Substitutions in a minibinder against the HopJ type III effector protein

The target is the bacterial HopJ type III effector protein.

Target sequence: MALRTFIEKLNTQPELVEFTETMAVIDNNYDFTPTEFSNGKVVNQADQNNGSCKIFAFAELNKLSVEQTLACFGQYYREDVLQNPTNDDHQNIRNFMVTGWSGIQFSSVALQLK

Starting binder sequence: SEEEKEAKFAVKLKNTFKRIKRYAEVLTKENFEKLFEQYEKVLKADNVDEKQKELDAMNKLLVRFIRESGYQPPV

Computed backbone of the complex, before any changes:
Amino acid sequence: MALRTFIEKLNTQPELVEFTETMAVIDNNYDFTPTEFSNGKVVNQADQNNGSCKIFAFAELNKLSVEQTLACFGQYYREDVLQNPTNDDHQNIRNFMVTGWSGIQFSSVALQLK
Amino acid sequence: SEEEKEAKFAVKLKNTFKRIKRYAEVLTKENFEKLFEQYEKVLKADNVDEKQKELDAMNKLLVRFIRESGYQPPV
Repeated sequence: MALRTFIEKLNTQPELVEFTETMAVIDNNYDFTPTEFSNGKVVNQADQNNGSCKIFAFAELNKLSVEQTLACFGQYYREDVLQNPTNDDHQNIRNFMVTGWSGIQFSSVALQLK
Repeated sequence: SEEEKEAKFAVKLKNTFKRIKRYAEVLTKENFEKLFEQYEKVLKADNVDEKQKELDAMNKLLVRFIRESGYQPPV
């Protein structure tokens, strides 16, 4: 799926986005370097939570809203997190819902456009 | 409303089994037995509020079992 088409899907049908679709779009359009990043109190080492690393880097580069960024997580956001607000899995998703973009900080460049 | 509670419960139950299937390869036979035991409590509960409590417990068990397996989800 082309990058522009994916972003339009995020705008019009975010509930239909699947995680593997997001990974495919990112991997097809960007070169990924595993990178340390913080998400408020959640600290991620390089090669930890690479799906989150890719999504936050991608969303920042494309100036996505908090809600568009959450939609990129697909079923992990909609099912695992939203349906289970008192669980403690997927801390990057759960904390991003609290601190949003103000909590995100990368140590270096994780994604470079091909 | 009671109708709204029933609808939310039905969606959550469906999604619980979808998640169990997603993680099936990292769950042990004992894990499945405990999840099914908890599901029986969901089925036997007298009303939607009690069914919801038992389903929440079932979902917490699932998270615990995935964590104990050592599986690292991508997010």

All structures and binding effects here come from computation and would have to be checked by experiment.

Trial 1. With the starting binder as the template, what does R67I in helix 3 do? Prediction: Binding is expected to be much weaker. R67 forms a salt bridge with target D88, whereas the uncharged isoleucine finds no lasting partner. Helix 1 also loses links, from R22 to target E79 and from Y23 to target D80, so the cost may extend beyond the missing charge pair. The template, meaning the best design so far, stays as it is.

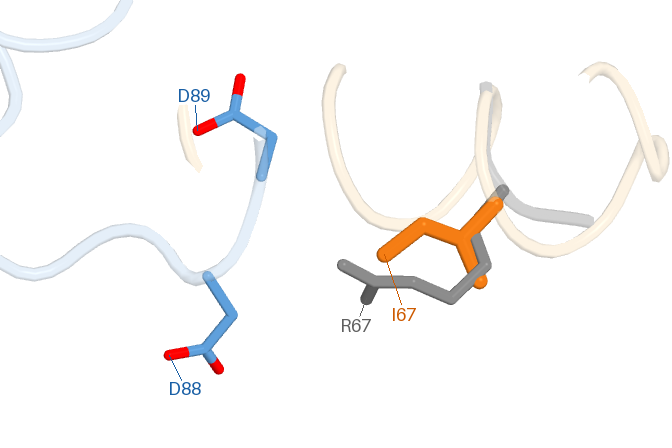
R67I near target D88 and D89, with the old side chain gray, the new one orange and target residues blue. These views use one predicted model apiece and draw its polar contacts as dashes; the description keeps to bonds found in a majority of the models.

Trial 2. How does the binder fare with R19W in helix 1? Prediction: It underperforms badly in silico. R19 lies against target E79 and D80 and forms a salt bridge with D80. With tryptophan, the binder cannot be placed reliably on the target. A bulky, neutral ring is probably a poor match for this acidic patch, and R19 stays.

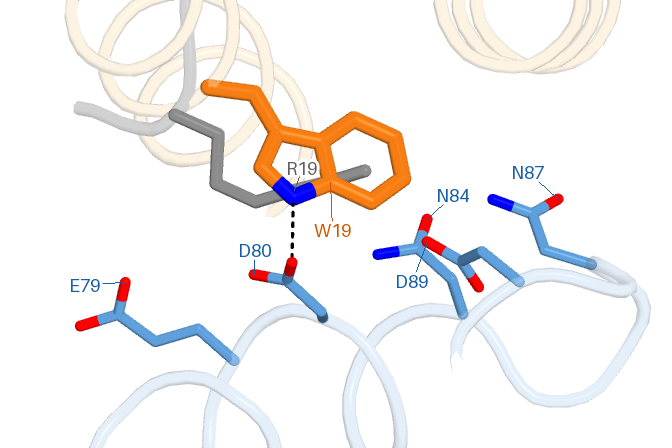
R19W with target E79, D80, N84, N87 and D89.

Trial 3. What follows from making V11L and K12E together in helix 1? Prediction: Modelled affinity is far lower. In the template, V11 only grazes target Q83, while K12 hydrogen-bonds to the Q83 backbone. The variant yields no dependable complex. Reversing the charge at position 12 could remove that bond and repel the acidic surface nearby, but the effects of the two substitutions cannot be separated. Neither is kept.

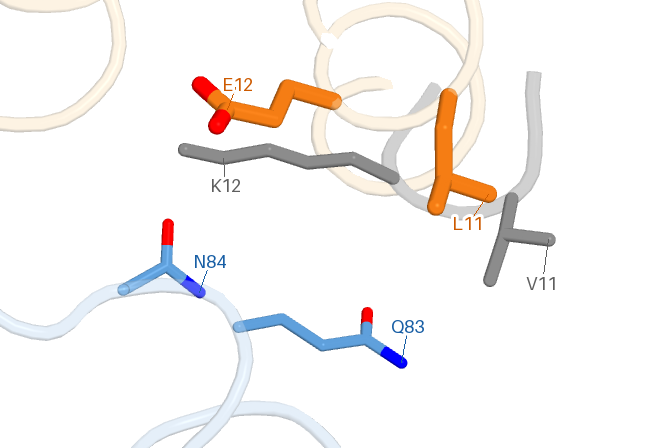
V11L and K12E beside target Q83 and N84.

Trial 4. What is the effect of an aromatic side chain at binder position 67, through R67Y? Prediction: The substitution is predicted to diminish binding sharply. No trustworthy arrangement emerges for the variant, and tyrosine cannot reproduce the salt bridge to target D88. Since isoleucine also fares poorly, the positive charge seems to be what matters. R67 remains.

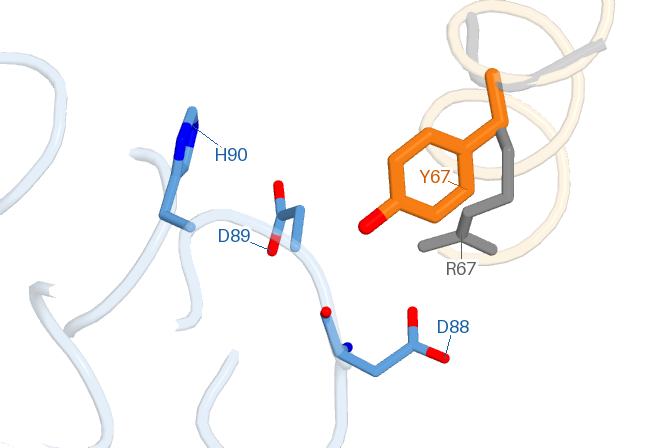
R67Y laid onto the template's pose, with target D88, D89 and H90.

Trial 5. How does the helix 1 pair K18H and Y23K compare with the template? Prediction: Computed affinity is about the same. H18 replaces the salt bridge to target E79 with a hydrogen bond and close packing. K23 gives up the tyrosine's hydrogen bond to target D80 and only skims target Y76, while binder P73 loses contact with target H90. The substitutions may each be tolerated or may offset one another. The template is unchanged.

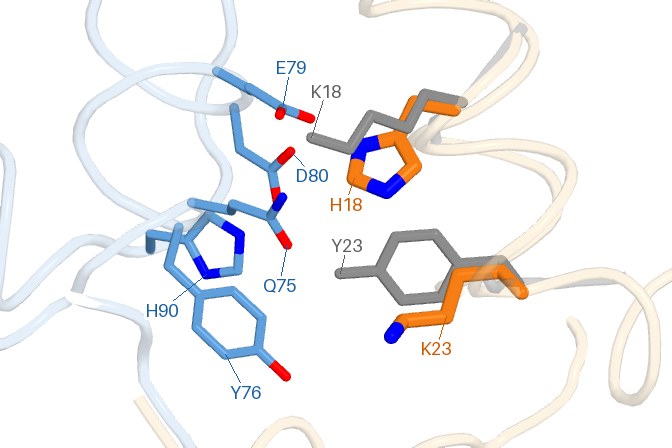
K18H and Y23K with target Q75, Y76, E79, D80 and H90.

Trial 6. What happens when V11E places an acidic side chain in helix 1? Prediction: The variant is predicted to bind more tightly. Like valine, the glutamate makes only glancing contact with target Q83. Elsewhere, binder N15 gains a hydrogen bond to Q83, and Y23 loses its bond to target D80. The benefit may be indirect, since the contacts of position 11 itself do not explain it. V11E joins the template.

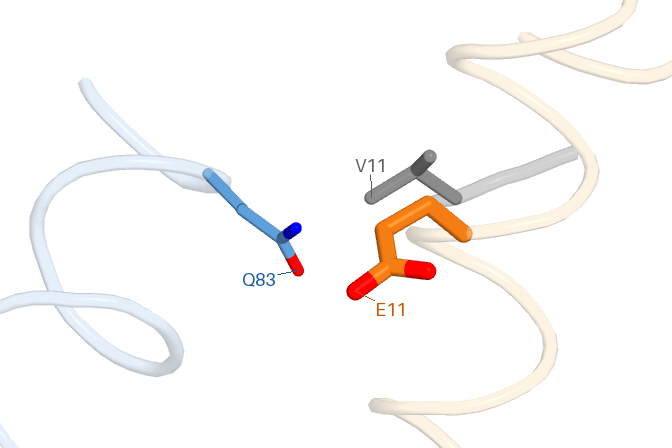
V11E next to target Q83.

Trial 7. What comes of combining E11S with V75Y, at the end of the binder's terminal loop? Prediction: Modelled binding is much weaker. S11 hydrogen-bonds to target Q83, and Y75 meets the same target residues as valine: F19, G51, F73, Y76, H90 and I93. Helix 1 gains further contacts, but binder P74 loses its backbone hydrogen bonds to target G51 and S52. The large ring may push the loop out of position, although the paired change leaves the cause uncertain. Both are discarded.

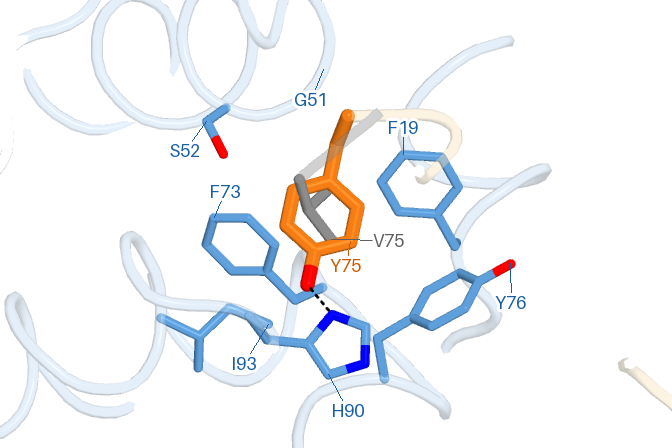
V75Y among target F19, G51, S52, F73, Y76, H90 and I93.

Trial 8. How does P74N, in the same loop, affect the design? Prediction: It underperforms the template in silico. P74 rests against target F19 and Y76, and its backbone bonds to those of target N50, G51 and S52. Asparagine engages only N50, while binder V75 trades packing against G51 for a backbone hydrogen bond to S52. Proline's rigid, nonpolar ring probably suits the aromatic neighbors and holds the loop in shape, and it is retained.

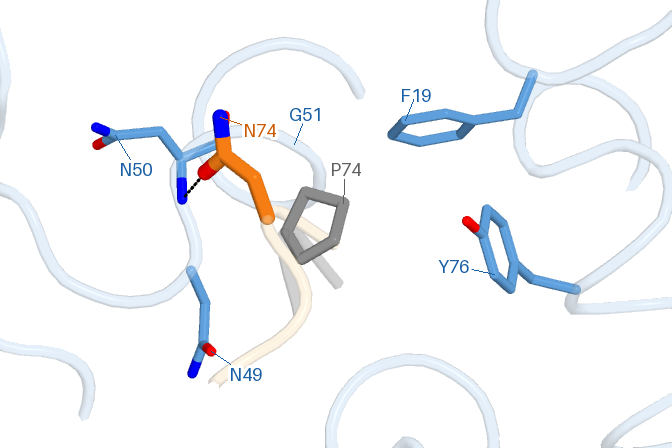
P74N with target F19, N49, N50, G51 and Y76.

Trial 9. What does N59H in helix 3 change? Prediction: Computed affinity is far lower. Histidine keeps the contact with target N84 and adds a hydrogen bond to it, and binder E11 gains one to target Q83. However, binder K12 switches from the Q83 backbone to N84, and K60 loses its bond to target N87. The larger side chain may disturb this polar network, though the contacts do not account for so large a drop. N59 stays.

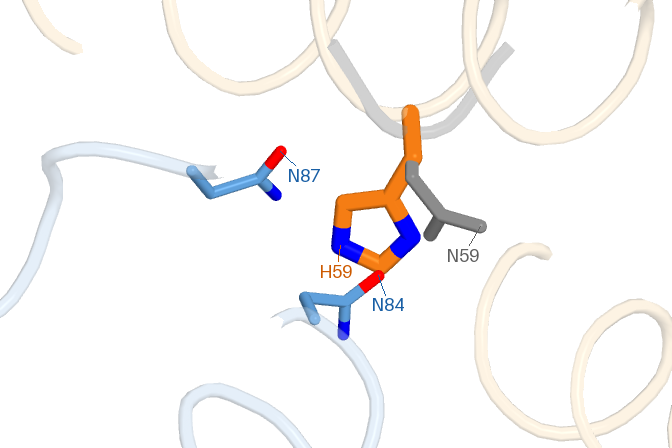
N59H beside target N84 and N87.

Trial 10. One position further along the binder, what is the result of K60T? Prediction: This variant is predicted to bind more weakly. K60 reaches a target loop, hydrogen-bonding to N87 and to both the backbone and side chain of T86. Threonine merely brushes N87 and is probably too short to take over. Binder N15 also loses its bond to target Q83, and new contacts from Y23 and V63 apparently fail to compensate. The template keeps K60.

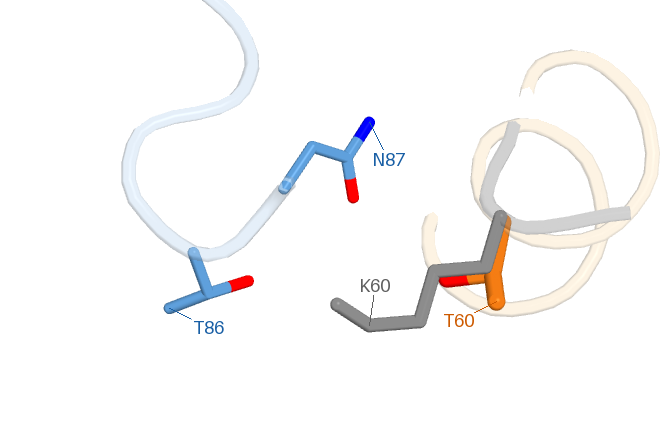
K60T beside target T86 and N87.

Trial 11. How does the binder respond to the charge reversal R19E? Prediction: Binding is expected to be far weaker. R19 pairs with target D80, so glutamate would put one negative charge beside another. The variant has no reliable docked structure, which leaves repulsion as a plausible inference. The substitution is dropped.

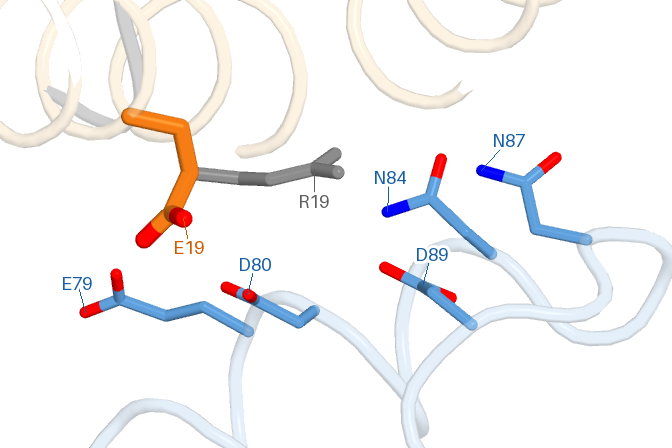
R19E laid onto the template's pose, with target E79, D80, N84, N87 and D89.

Trial 12. What if V75S puts a small polar residue at the binder's tip? Prediction: The change is predicted to diminish binding greatly. Valine nestles among target F19, G51, F73, Y76, H90 and I93. Serine hydrogen-bonds to H90 but stays packed against only F73 and I93. It likely leaves this largely nonpolar pocket underfilled, and V75 is kept.

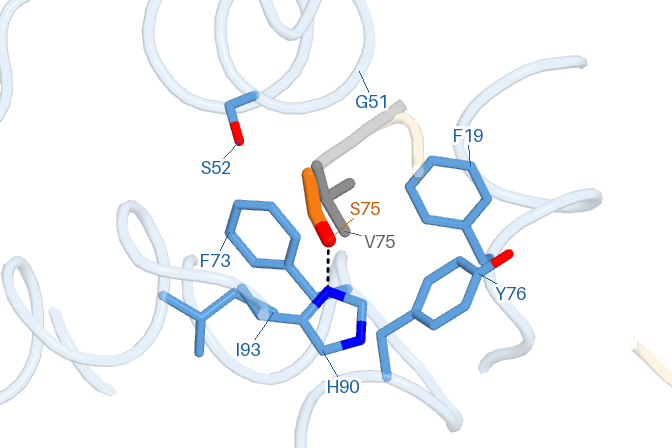
V75S among target F19, G51, S52, F73, Y76, H90 and I93.

Trial 13. What do R19K in helix 1 and E33K in helix 2 do together? Prediction: The variant outperforms the template in silico. K19 preserves the packing and salt bridge with target D80 and also pairs with target D89, while binder V63 gains contact with target N87. Position 33 has no persistent target partner before or after, although the added positive charge could favor an acidic site from a distance. This trial alone cannot divide the credit. Both substitutions enter the template.

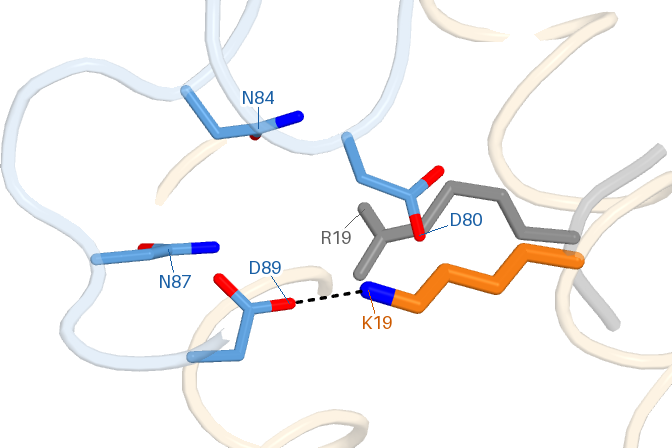
R19K with target D80, N84, N87 and D89.

Trial 14. How does K19R fare when paired with F36G in helix 2? Prediction: Modelled affinity is lower. R19 holds on to target D80 but lacks the salt bridge to D89, while binder N15 gains packing against target Q83. Neither residue at position 36 engages the target consistently, but glycine could loosen the binder's helical fold. Either substitution might be responsible, and neither is carried forward.

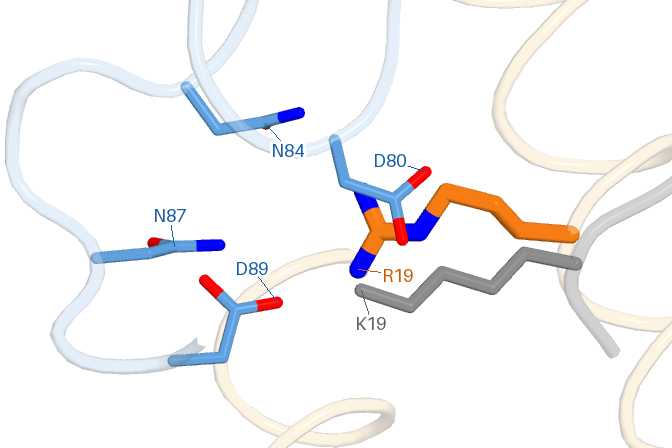
K19R near target D80, N84, N87 and D89.

Trial 15. What does K19R do by itself, with K33 still in place? Prediction: The binder is predicted to bind more weakly. Here arginine forms salt bridges with target D80 and D89 just as lysine does, and binder N15, R22 and P74 even gain contacts, so the contacts do not explain the result. The comparison does isolate position 19, showing a computed preference for lysine in this template. K19 stays.

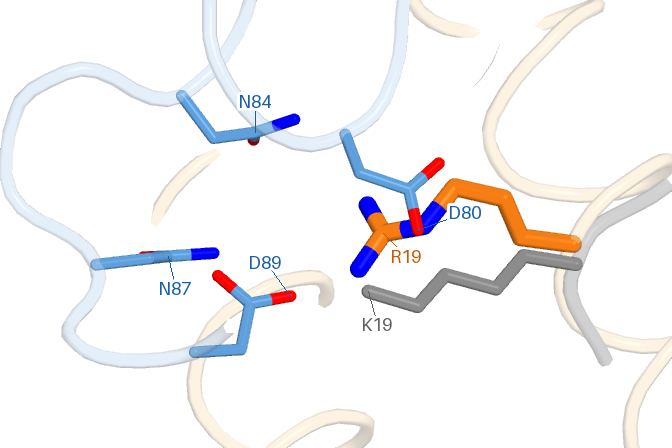
K19R with target D80, N84, N87 and D89.

Trial 16. What is the effect of V75L, which lengthens the binder's last side chain? Prediction: Computed binding is weaker. Leucine still contacts target F19, F73 and Y76, but it leaves G51 and leans against H90 without the backbone hydrogen bond that valine makes there. Binder P73 and P74 gain some packing, yet P74 loses its backbone bond to target S52. The extra bulk seems to shift the loop, and the template retains valine.

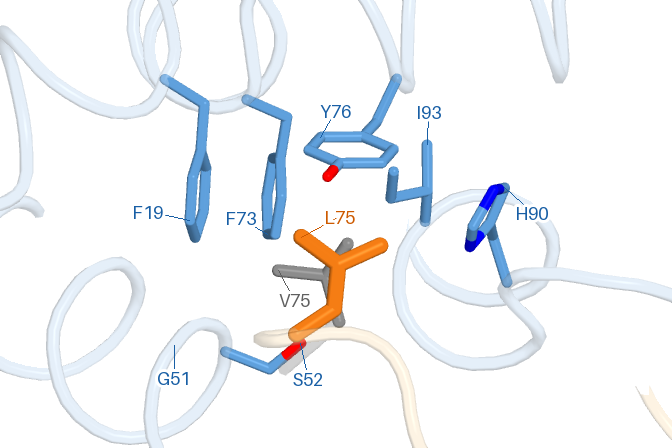
V75L among target F19, G51, S52, F73, Y76, H90 and I93.

Trial 17. What happens with Y23E in helix 1? Prediction: The substitution is predicted to boost binding. In this template Y23 makes only marginal contact with target Y76, and glutamate does the same. Nothing else changes among the contacts, so they offer no explanation. Glutamate might stabilize the binder's lysine- and arginine-rich helix, but that is conjecture. Y23E is carried into the template.

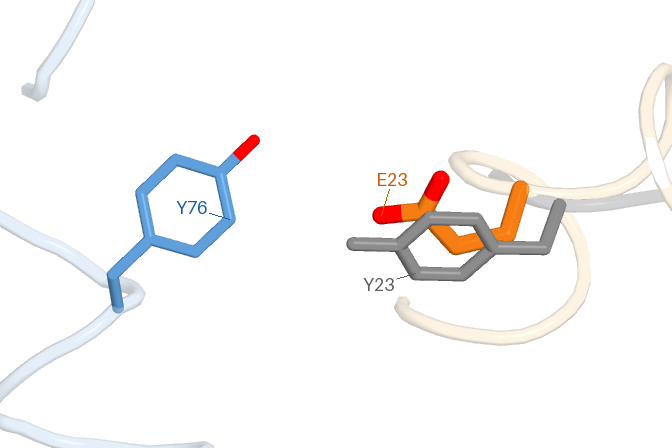
Y23E next to target Y76.

Trial 18. How does K19E compare with the updated template? Prediction: It underperforms by a wide margin in silico. K19 forms salt bridges with target D80 and D89, and with glutamate in its place the binding geometry becomes uncertain. As with R19E, the likely cause is an acid facing other acids. Lysine is retained.

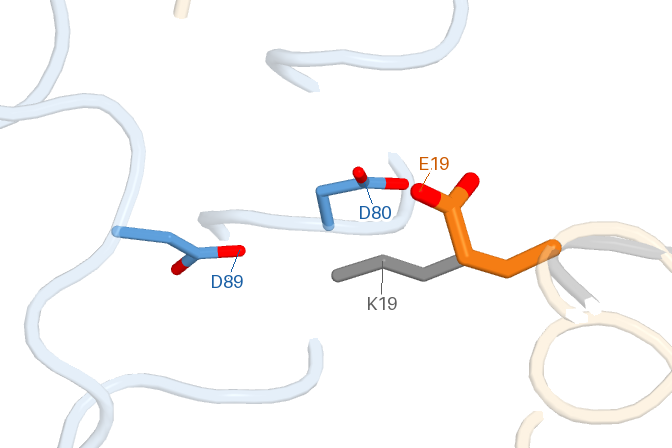
K19E laid onto the template's pose, with target D80 and D89.

Trial 19. What does V75I do, keeping valine's branching while adding one carbon? Prediction: Modelled affinity is much lower. Isoleucine keeps target F19, F73 and Y76 and adds packing against H90 and I93, but loses the G51 contact and the backbone hydrogen bond to H90. Binder P74 again loses its backbone bond to target S52. That loss recurs with tyrosine, leucine and isoleucine, suggesting that larger side chains unseat the loop. V75 stays.

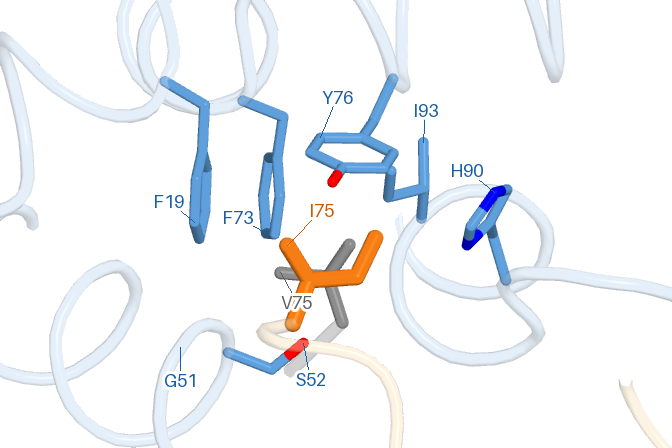
V75I among target F19, G51, S52, F73, Y76, H90 and I93.

The best design overall is the template from trial 17. It carries V11E, R19K, Y23E and E33K, and is predicted to bind far more tightly than the starting binder, with a confidently modelled interface.

Final binder sequence: SEEEKEAKFAEKLKNTFKKIKREAEVLTKENFKKLFEQYEKVLKADNVDEKQKELDAMNKLLVRFIRESGYQPPV

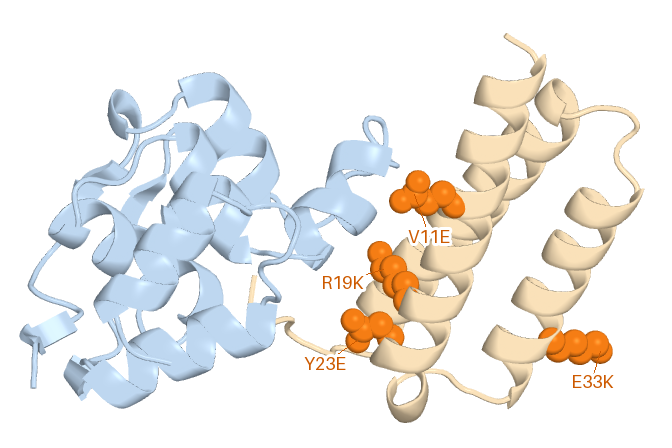
The whole final complex, with the target pale blue, the binder pale orange and the side chains that differ from the start as orange spheres.

Against this target, the predictions favor a binder that presents positive charges to the acidic residues E79, D80, D88 and D89. Binder position 19 does best with lysine, which pairs with target D80 and D89. Arginine comes second, and tryptophan and glutamate are strongly disfavored. Position 67 favors arginine over isoleucine or tyrosine, opposite target D88. Binder K18 and R22 add salt bridges to target E79 and D80, though neither is tested alone.

Along the target's polar stretch from Q83 to N87, the predictions favor a long hydrogen-bond donor, lysine, at binder position 60, and asparagine over histidine at 59. Binder K12 and N15 also hydrogen-bond here. At the edge of the interface, glutamate is favored at binder positions 11 and 23, for reasons their own contacts leave unclear.

In the binder's terminal loop, the predictions favor proline at 74, with its backbone bonded to target G51 and S52, and a compact, nonpolar valine at 75 against target F19, F73 and Y76. They argue against making either residue polar, and against enlarging the valine by even one carbon.